Designing a helical minibinder against an ArsR family regulator

How does a small helical protein grip a surface rich in positive charge and polar groups? The site on this ArsR family transcriptional regulator from Betaproteobacteria spans helix, strand and loop, and presents arginines, a lysine and stretches of backbone. Covering such groups strips away their water, a cost that the binder must repay through hydrogen bonds, salt bridges and close packing. All structures and outcomes here are computed predictions, not measurements.

The target sequence: MSELFEEVANYFSLLCEPTRLKILYAVCNGERSVGDIVNEVESTQANVSRQINMLYRAKILARRKEGTQVYYRVDDEKTVDLCKAVCGRVAAQIGMPSPVVQLPVVAPKRRVAAR

The 70-residue starting binder: SKEKLKILKKELNKLLNAMLDFEERFEREMKEGKASPERRESAARTLAKFQIAIDNLIDKIAEEEEKLAQ

The binder's first helix lies along the target's strands and the loop between them, while its second faces the target's helical segment from Gln45 to Arg57. Every mutation is in the binder. Each design is compared with the parent sequence, the best so far, and its mutations are kept only if it improves on that parent.

We begin with Ile58Asp, whose predicted binding is judged far worse. Ile58, on the second helix, packs against the target's Ala46, Ser49 and Arg50, and the variant cannot be placed reliably. Aspartate might seem a natural partner for arginine, but it probably sacrifices nonpolar packing and puts a charge where water is scarce.

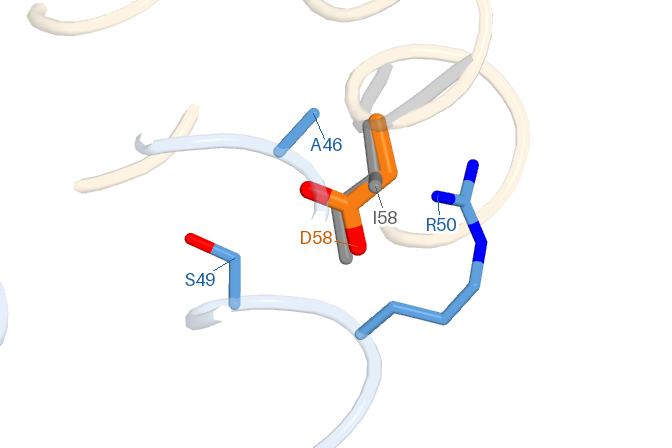
Ile58Asp laid onto the parent's pose near Ala46, Ser49 and Arg50, with the old side chain gray, the new one orange and the target's residues blue. These views use one predicted model apiece and draw its polar contacts as dashes; the text counts only contacts that most of the models share.

Binding-wise, Leu20Phe is predicted to be impaired. Leu20, on the first helix, rests against the target's strand residues Arg63, Arg64 and Lys65. With phenylalanine no dependable pose emerges, suggesting that a rigid ring is too bulky here.

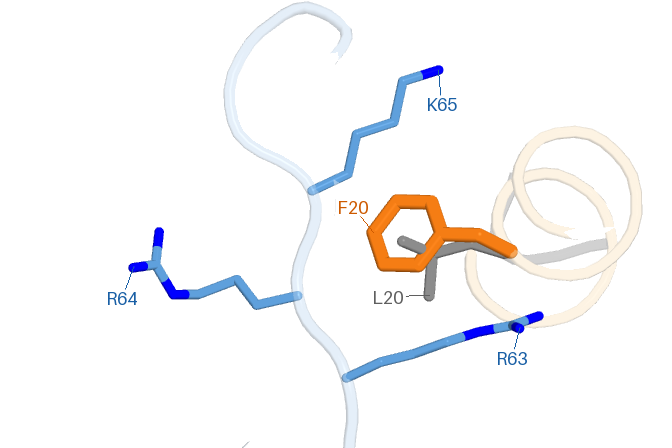
Leu20Phe beside the target's Arg63, Arg64 and Lys65.

With Glu23Asp+Ala62His, modelled engagement of the target wanes sharply. Glu23 hydrogen bonds to the target's Tyr56 and forms a salt bridge with Arg63, while Ala62 grazes Ala46 and Arg50. The variant's placement is uncertain. Aspartate may fall short of its partners, or histidine may crowd the target helix.

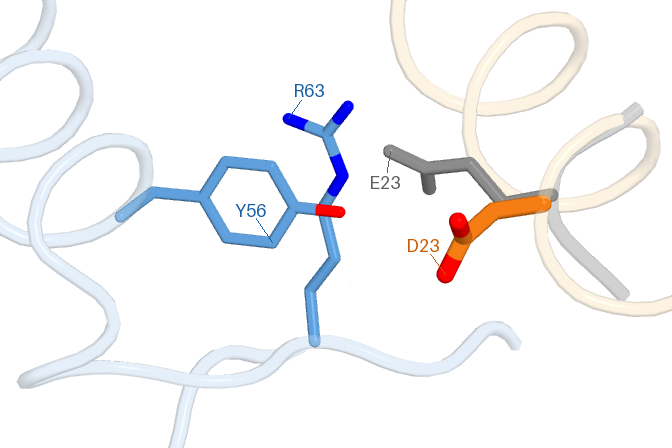
Glu23Asp laid onto the parent's pose, with the target's Tyr56 and Arg63.

For predicted binding, Asn17Ser+Asp59Leu+Ile61Ala is strongly detrimental. In the parent, Asn17 packs on the target's Lys65 and bonds to the Thr68 backbone, Asp59 pairs with Arg50, and Ile61 covers Gln45 and Ala46. No convincing complex results. Losing a charge pair and a nonpolar contact together could explain this, though the three effects cannot be separated.

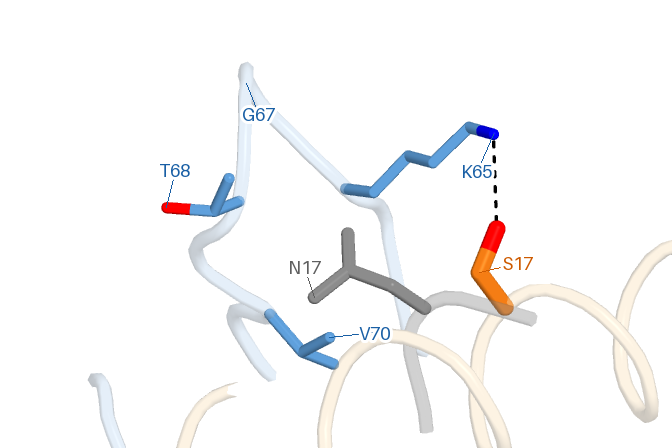
Asn17Ser with the target's Lys65, Gly67, Thr68 and Val70.

Asn17Ser+Leu20Val is judged better than the parent in predicted binding. Ser17 hydrogen bonds to the backbone of the target's Gly67 and packs on Thr68. Val20 keeps the leucine's strand contacts and adds Val70, while the binder's Asp21 now packs on Lys65. Smaller side chains may let the helix settle closer, although neither earns the credit alone. Both enter the parent sequence.

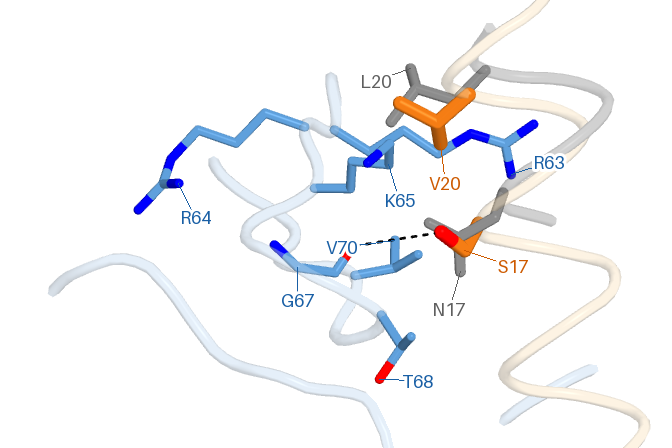
Leu20Val and Asn17Ser against the target's Arg63, Arg64, Lys65, Gly67, Thr68 and Val70.

In the model, binding is impaired by Ile58Thr. Threonine still packs on the target's Ala46 and Arg50 but loses Ser49, and a new contact between the binder's Leu16 and the target's Tyr72 does not compensate. As with aspartate, a smaller, more polar residue seems to fill this patch poorly.

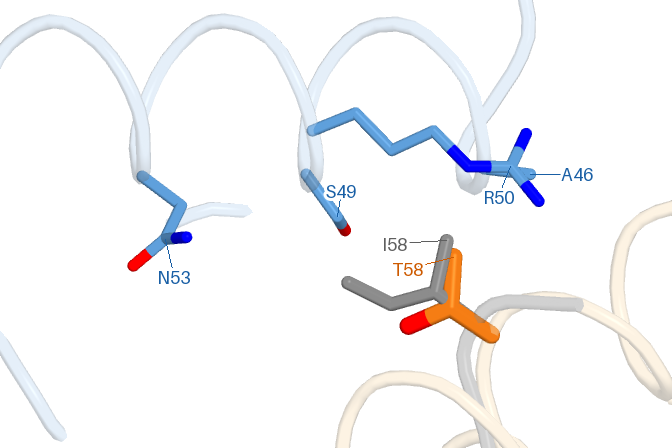
Ile58Thr facing the target's Ala46, Ser49, Arg50 and Asn53.

Predicted engagement by Met19Tyr+Glu24Gln+Ala62Met falls steeply. The original residues only brush the target, Met19 at Arg63, Glu24 at Arg64, and Ala62 at Ala46 and Arg50. These light contacts do not explain why the pose becomes unreliable, though added bulk at 19 or 62 is a possibility.

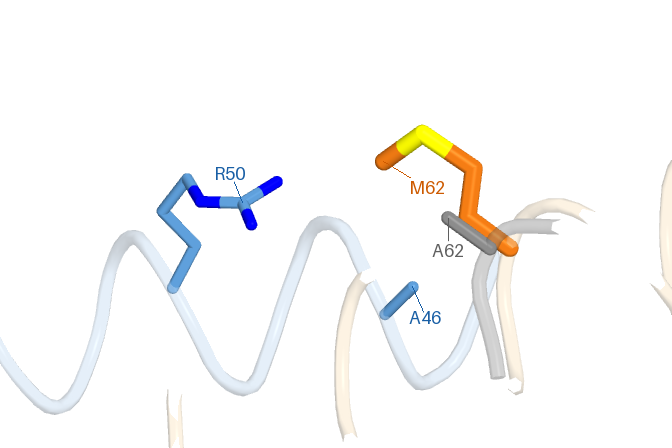
Ala62Met beside the target's Ala46 and Arg50.

Gln51Asn is expected to be beneficial for binding. In the parent, Gln51 packs on the target's Arg57. Asparagine, one methylene shorter, hydrogen bonds to it, and the binder's Asp55 gains a salt bridge to the same arginine. The shorter amide may leave Arg57 better placed to meet both. Asn51 is carried forward.

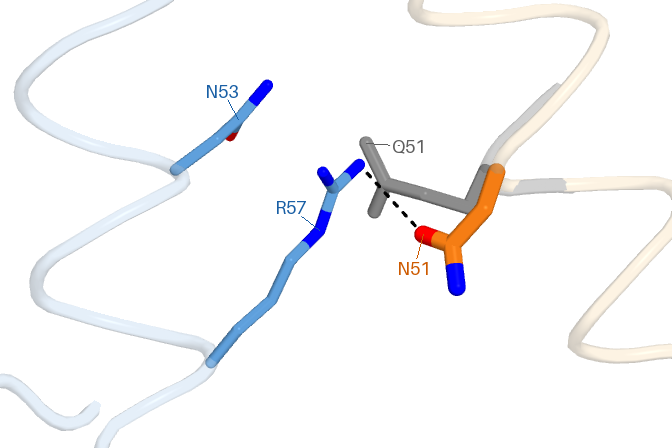
Gln51Asn with the target's Asn53 and Arg57.

Computed binding of Asn13Ser+Glu24Asp+Ile54Ala is judged roughly equivalent. Serine preserves the hydrogen bond from position 13 to the target's Thr68 backbone. Asp24 and Ala54 give up faint contacts with Arg64 and Asn53, which apparently contribute little. The parent stays.

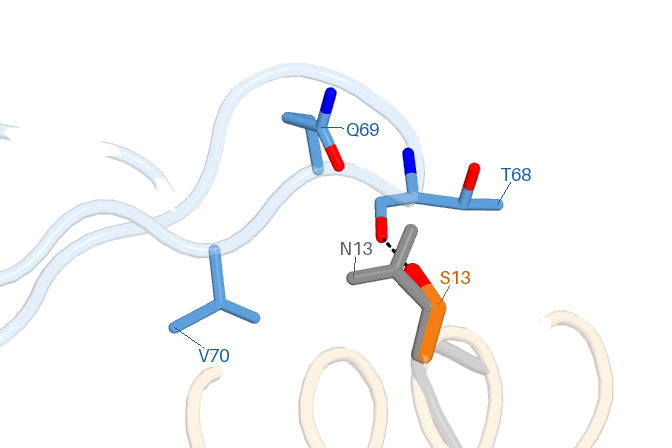
Asn13Ser near the target's Thr68, Gln69 and Val70.

Binding-wise, Glu23Gln+Asp55Glu+Ala62Leu is severely impaired in the prediction, with no trustworthy pose. Glutamine removes the charge that pairs with the target's Arg63, glutamate lengthens the partner of Arg57, and leucine adds bulk beside Ala46 and Arg50. Any could be responsible. Notice that every design enlarging Ala62 has fared badly, but always in company with other mutations.

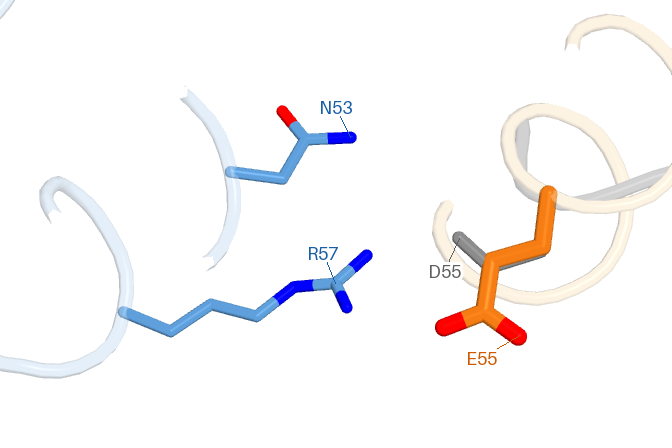
Asp55Glu laid onto the parent's pose, with the target's Asn53 and Arg57.

Under Ser17Thr+Glu65Pro, modelled engagement weakens greatly. Thr17 packs on the target's Lys65 and Thr68, which the serine by now only skims. The binder's Glu65 had packed on Thr44 and Gln45 and bonded to the backbone of Gln45 and Ala46. Proline keeps none of this and may distort the helix, making it the likelier culprit, even though the binder's Glu66 takes over some contacts.

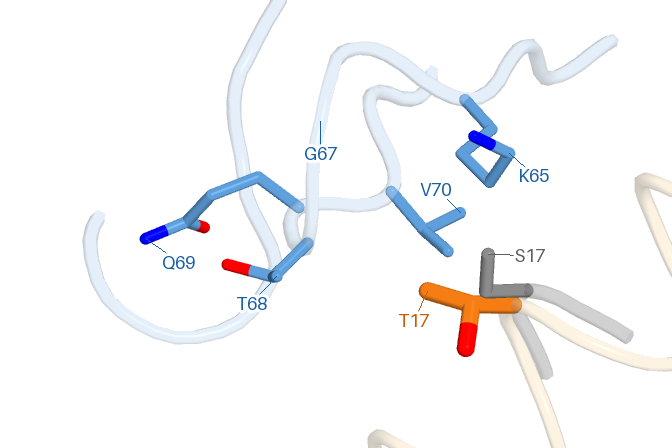
Ser17Thr beside the target's Lys65, Gly67, Thr68, Gln69 and Val70.

For binding, Ser17Asp+Thr46Ile+Asn51Leu is predicted to be highly detrimental, and its position on the target is unresolved. Leucine cannot make the hydrogen bond from Asn51 to the target's Arg57, and aspartate brings a charge close to the Gly67 and Thr68 loop. Either might matter. The binder's Thr46 had no lasting target contact.

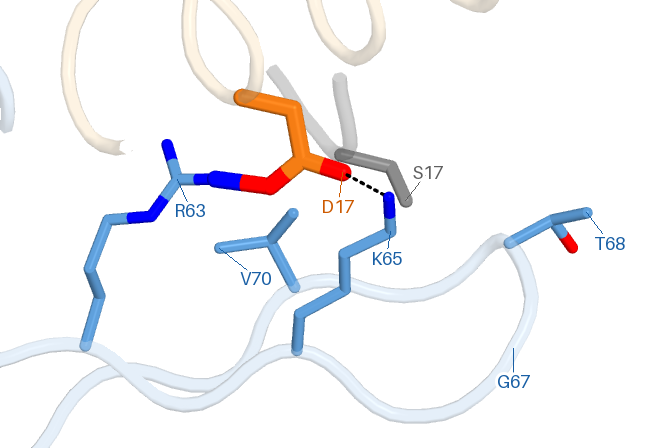
Ser17Asp with the target's Arg63, Lys65, Gly67, Thr68 and Val70.

Asn13Gln+Glu24Asp is judged about equal to the parent in predicted binding. Gln13 retains the bond to the target's Thr68 backbone, adds bonds to Thr68 and Gln69, and packs on Thr68, while Asp24 again loses touch with Arg64. Extra hydrogen bonds may merely replace those made with water. Neither mutation is kept.

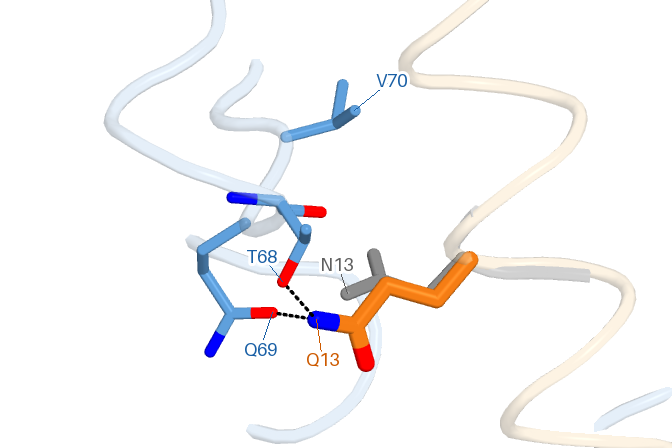
Asn13Gln alongside the target's Thr68, Gln69 and Val70.

Binding is predicted to be greatly impaired by Glu65Gln. Glutamine keeps the bond to the target's Ala46 backbone but loses the Gln45 bond and the packing on Thr44 and Gln45. These residues lie at the start of a target helix, where free backbone NH groups and a partial positive charge suit a carboxylate. Since the two side chains are nearly the same shape, that carboxylate is probably what matters.

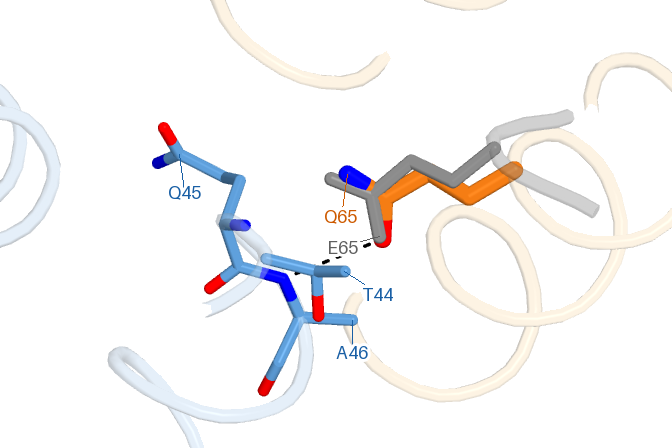
Glu65Gln at the target's Thr44, Gln45 and Ala46.

Computed engagement by Glu23Gln+Glu65Thr drops a long way, and no clear binding mode remains. One lost carboxylate served the target's Tyr56 and Arg63, the other the start of its helix. The change at 65 might suffice, so this says little about Glu23 alone.

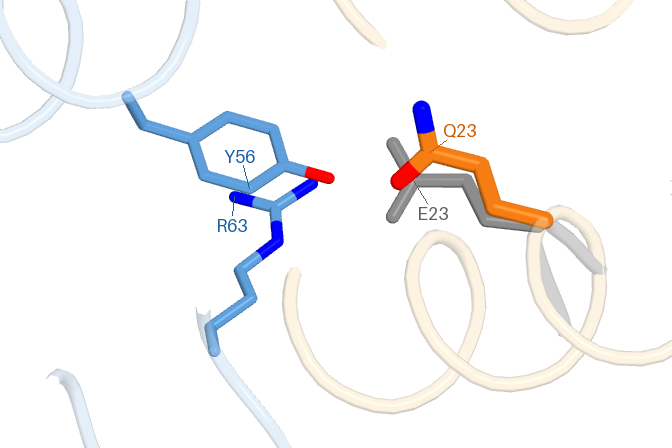
Glu23Gln laid onto the parent's pose, with the target's Tyr56 and Arg63.

Leu16Phe is expected to be very detrimental to binding. Leu16, on the first helix, packs on the target's Val70, whereas phenylalanine only grazes Asn53, Arg63, Val70 and Tyr72. The ring seems unable to seat itself, trading one snug contact for several loose ones.

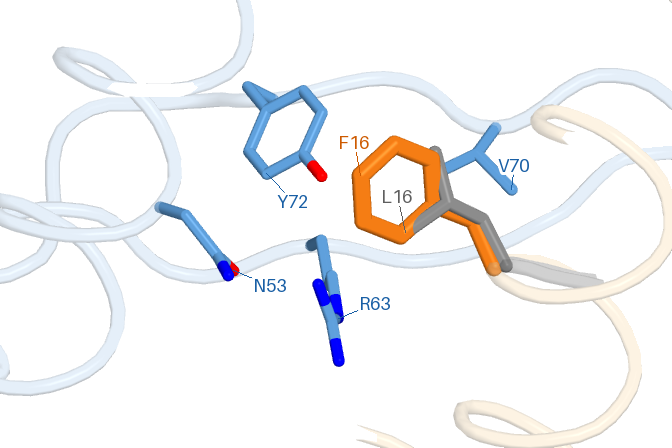
Leu16Phe among the target's Asn53, Arg63, Val70 and Tyr72.

Predicted binding of Lys9Ile+Lys14Arg+Met19Gln is judged better. Ile9 packs on the target's Gln45 as lysine did, but without a positive charge. Gln19 hydrogen bonds to Arg63, which methionine scarcely reached. Position 14 makes no stable target contact before or after, and the binder's Asn13 loses its bond to Thr68. The new Arg63 bond is a plausible contributor, but no mutation is isolated. All three are kept.

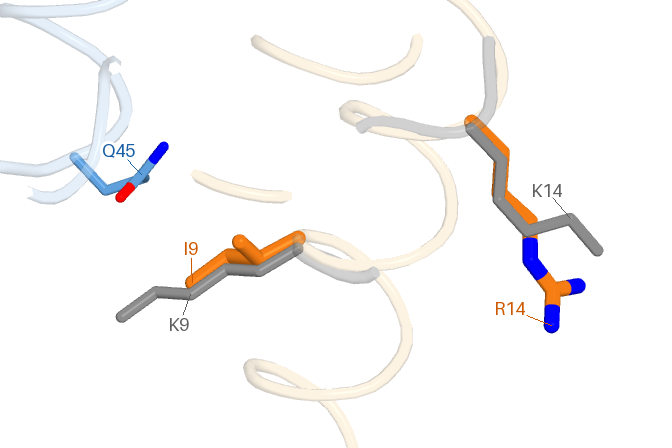
Lys9Ile and Lys14Arg, with the target's Gln45.

This design is the best overall, with a confidently modelled interface and predicted binding far better than at the start. It carries Lys9Ile+Lys14Arg+Asn17Ser+Met19Gln+Leu20Val+Gln51Asn.

The final sequence: SKEKLKILIKELNRLLSAQVDFEERFEREMKEGKASPERRESAARTLAKFNIAIDNLIDKIAEEEEKLAQ

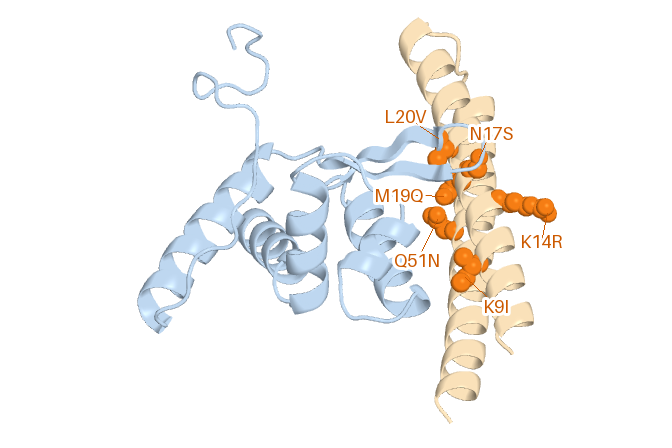
The final complex, with the target pale blue, the binder pale orange and side chains that differ from the start as orange spheres.

What, then, does this target want? The predictions favor carboxylates facing its positive groups. The clearest case is the binder's Glu65, at the backbone of the target's Gln45 and Ala46. The salt bridges from binder to target, Asp21 to Lys65, Glu23 to Arg63, Asp55 to Arg57 and Asp59 to Arg50, also appear in the final model, though none is tested alone. Neutral amides suit binder positions 51 and 19, beside Arg57 and Arg63.

For packing, the predictions favor aliphatic residues: the binder's Ile58 against the target's Ala46, Ser49 and Arg50, Leu16 and Val20 near Val70, and, less certainly, Ile9 and Ile61 at Gln45. Serine suits binder position 17, and 13, 24 and 54 appear tolerant. The predictions argue against phenylalanine at 16 or 20, small polar residues at 58, loss of the carboxylate at 65 and, more tentatively, added bulk at 62.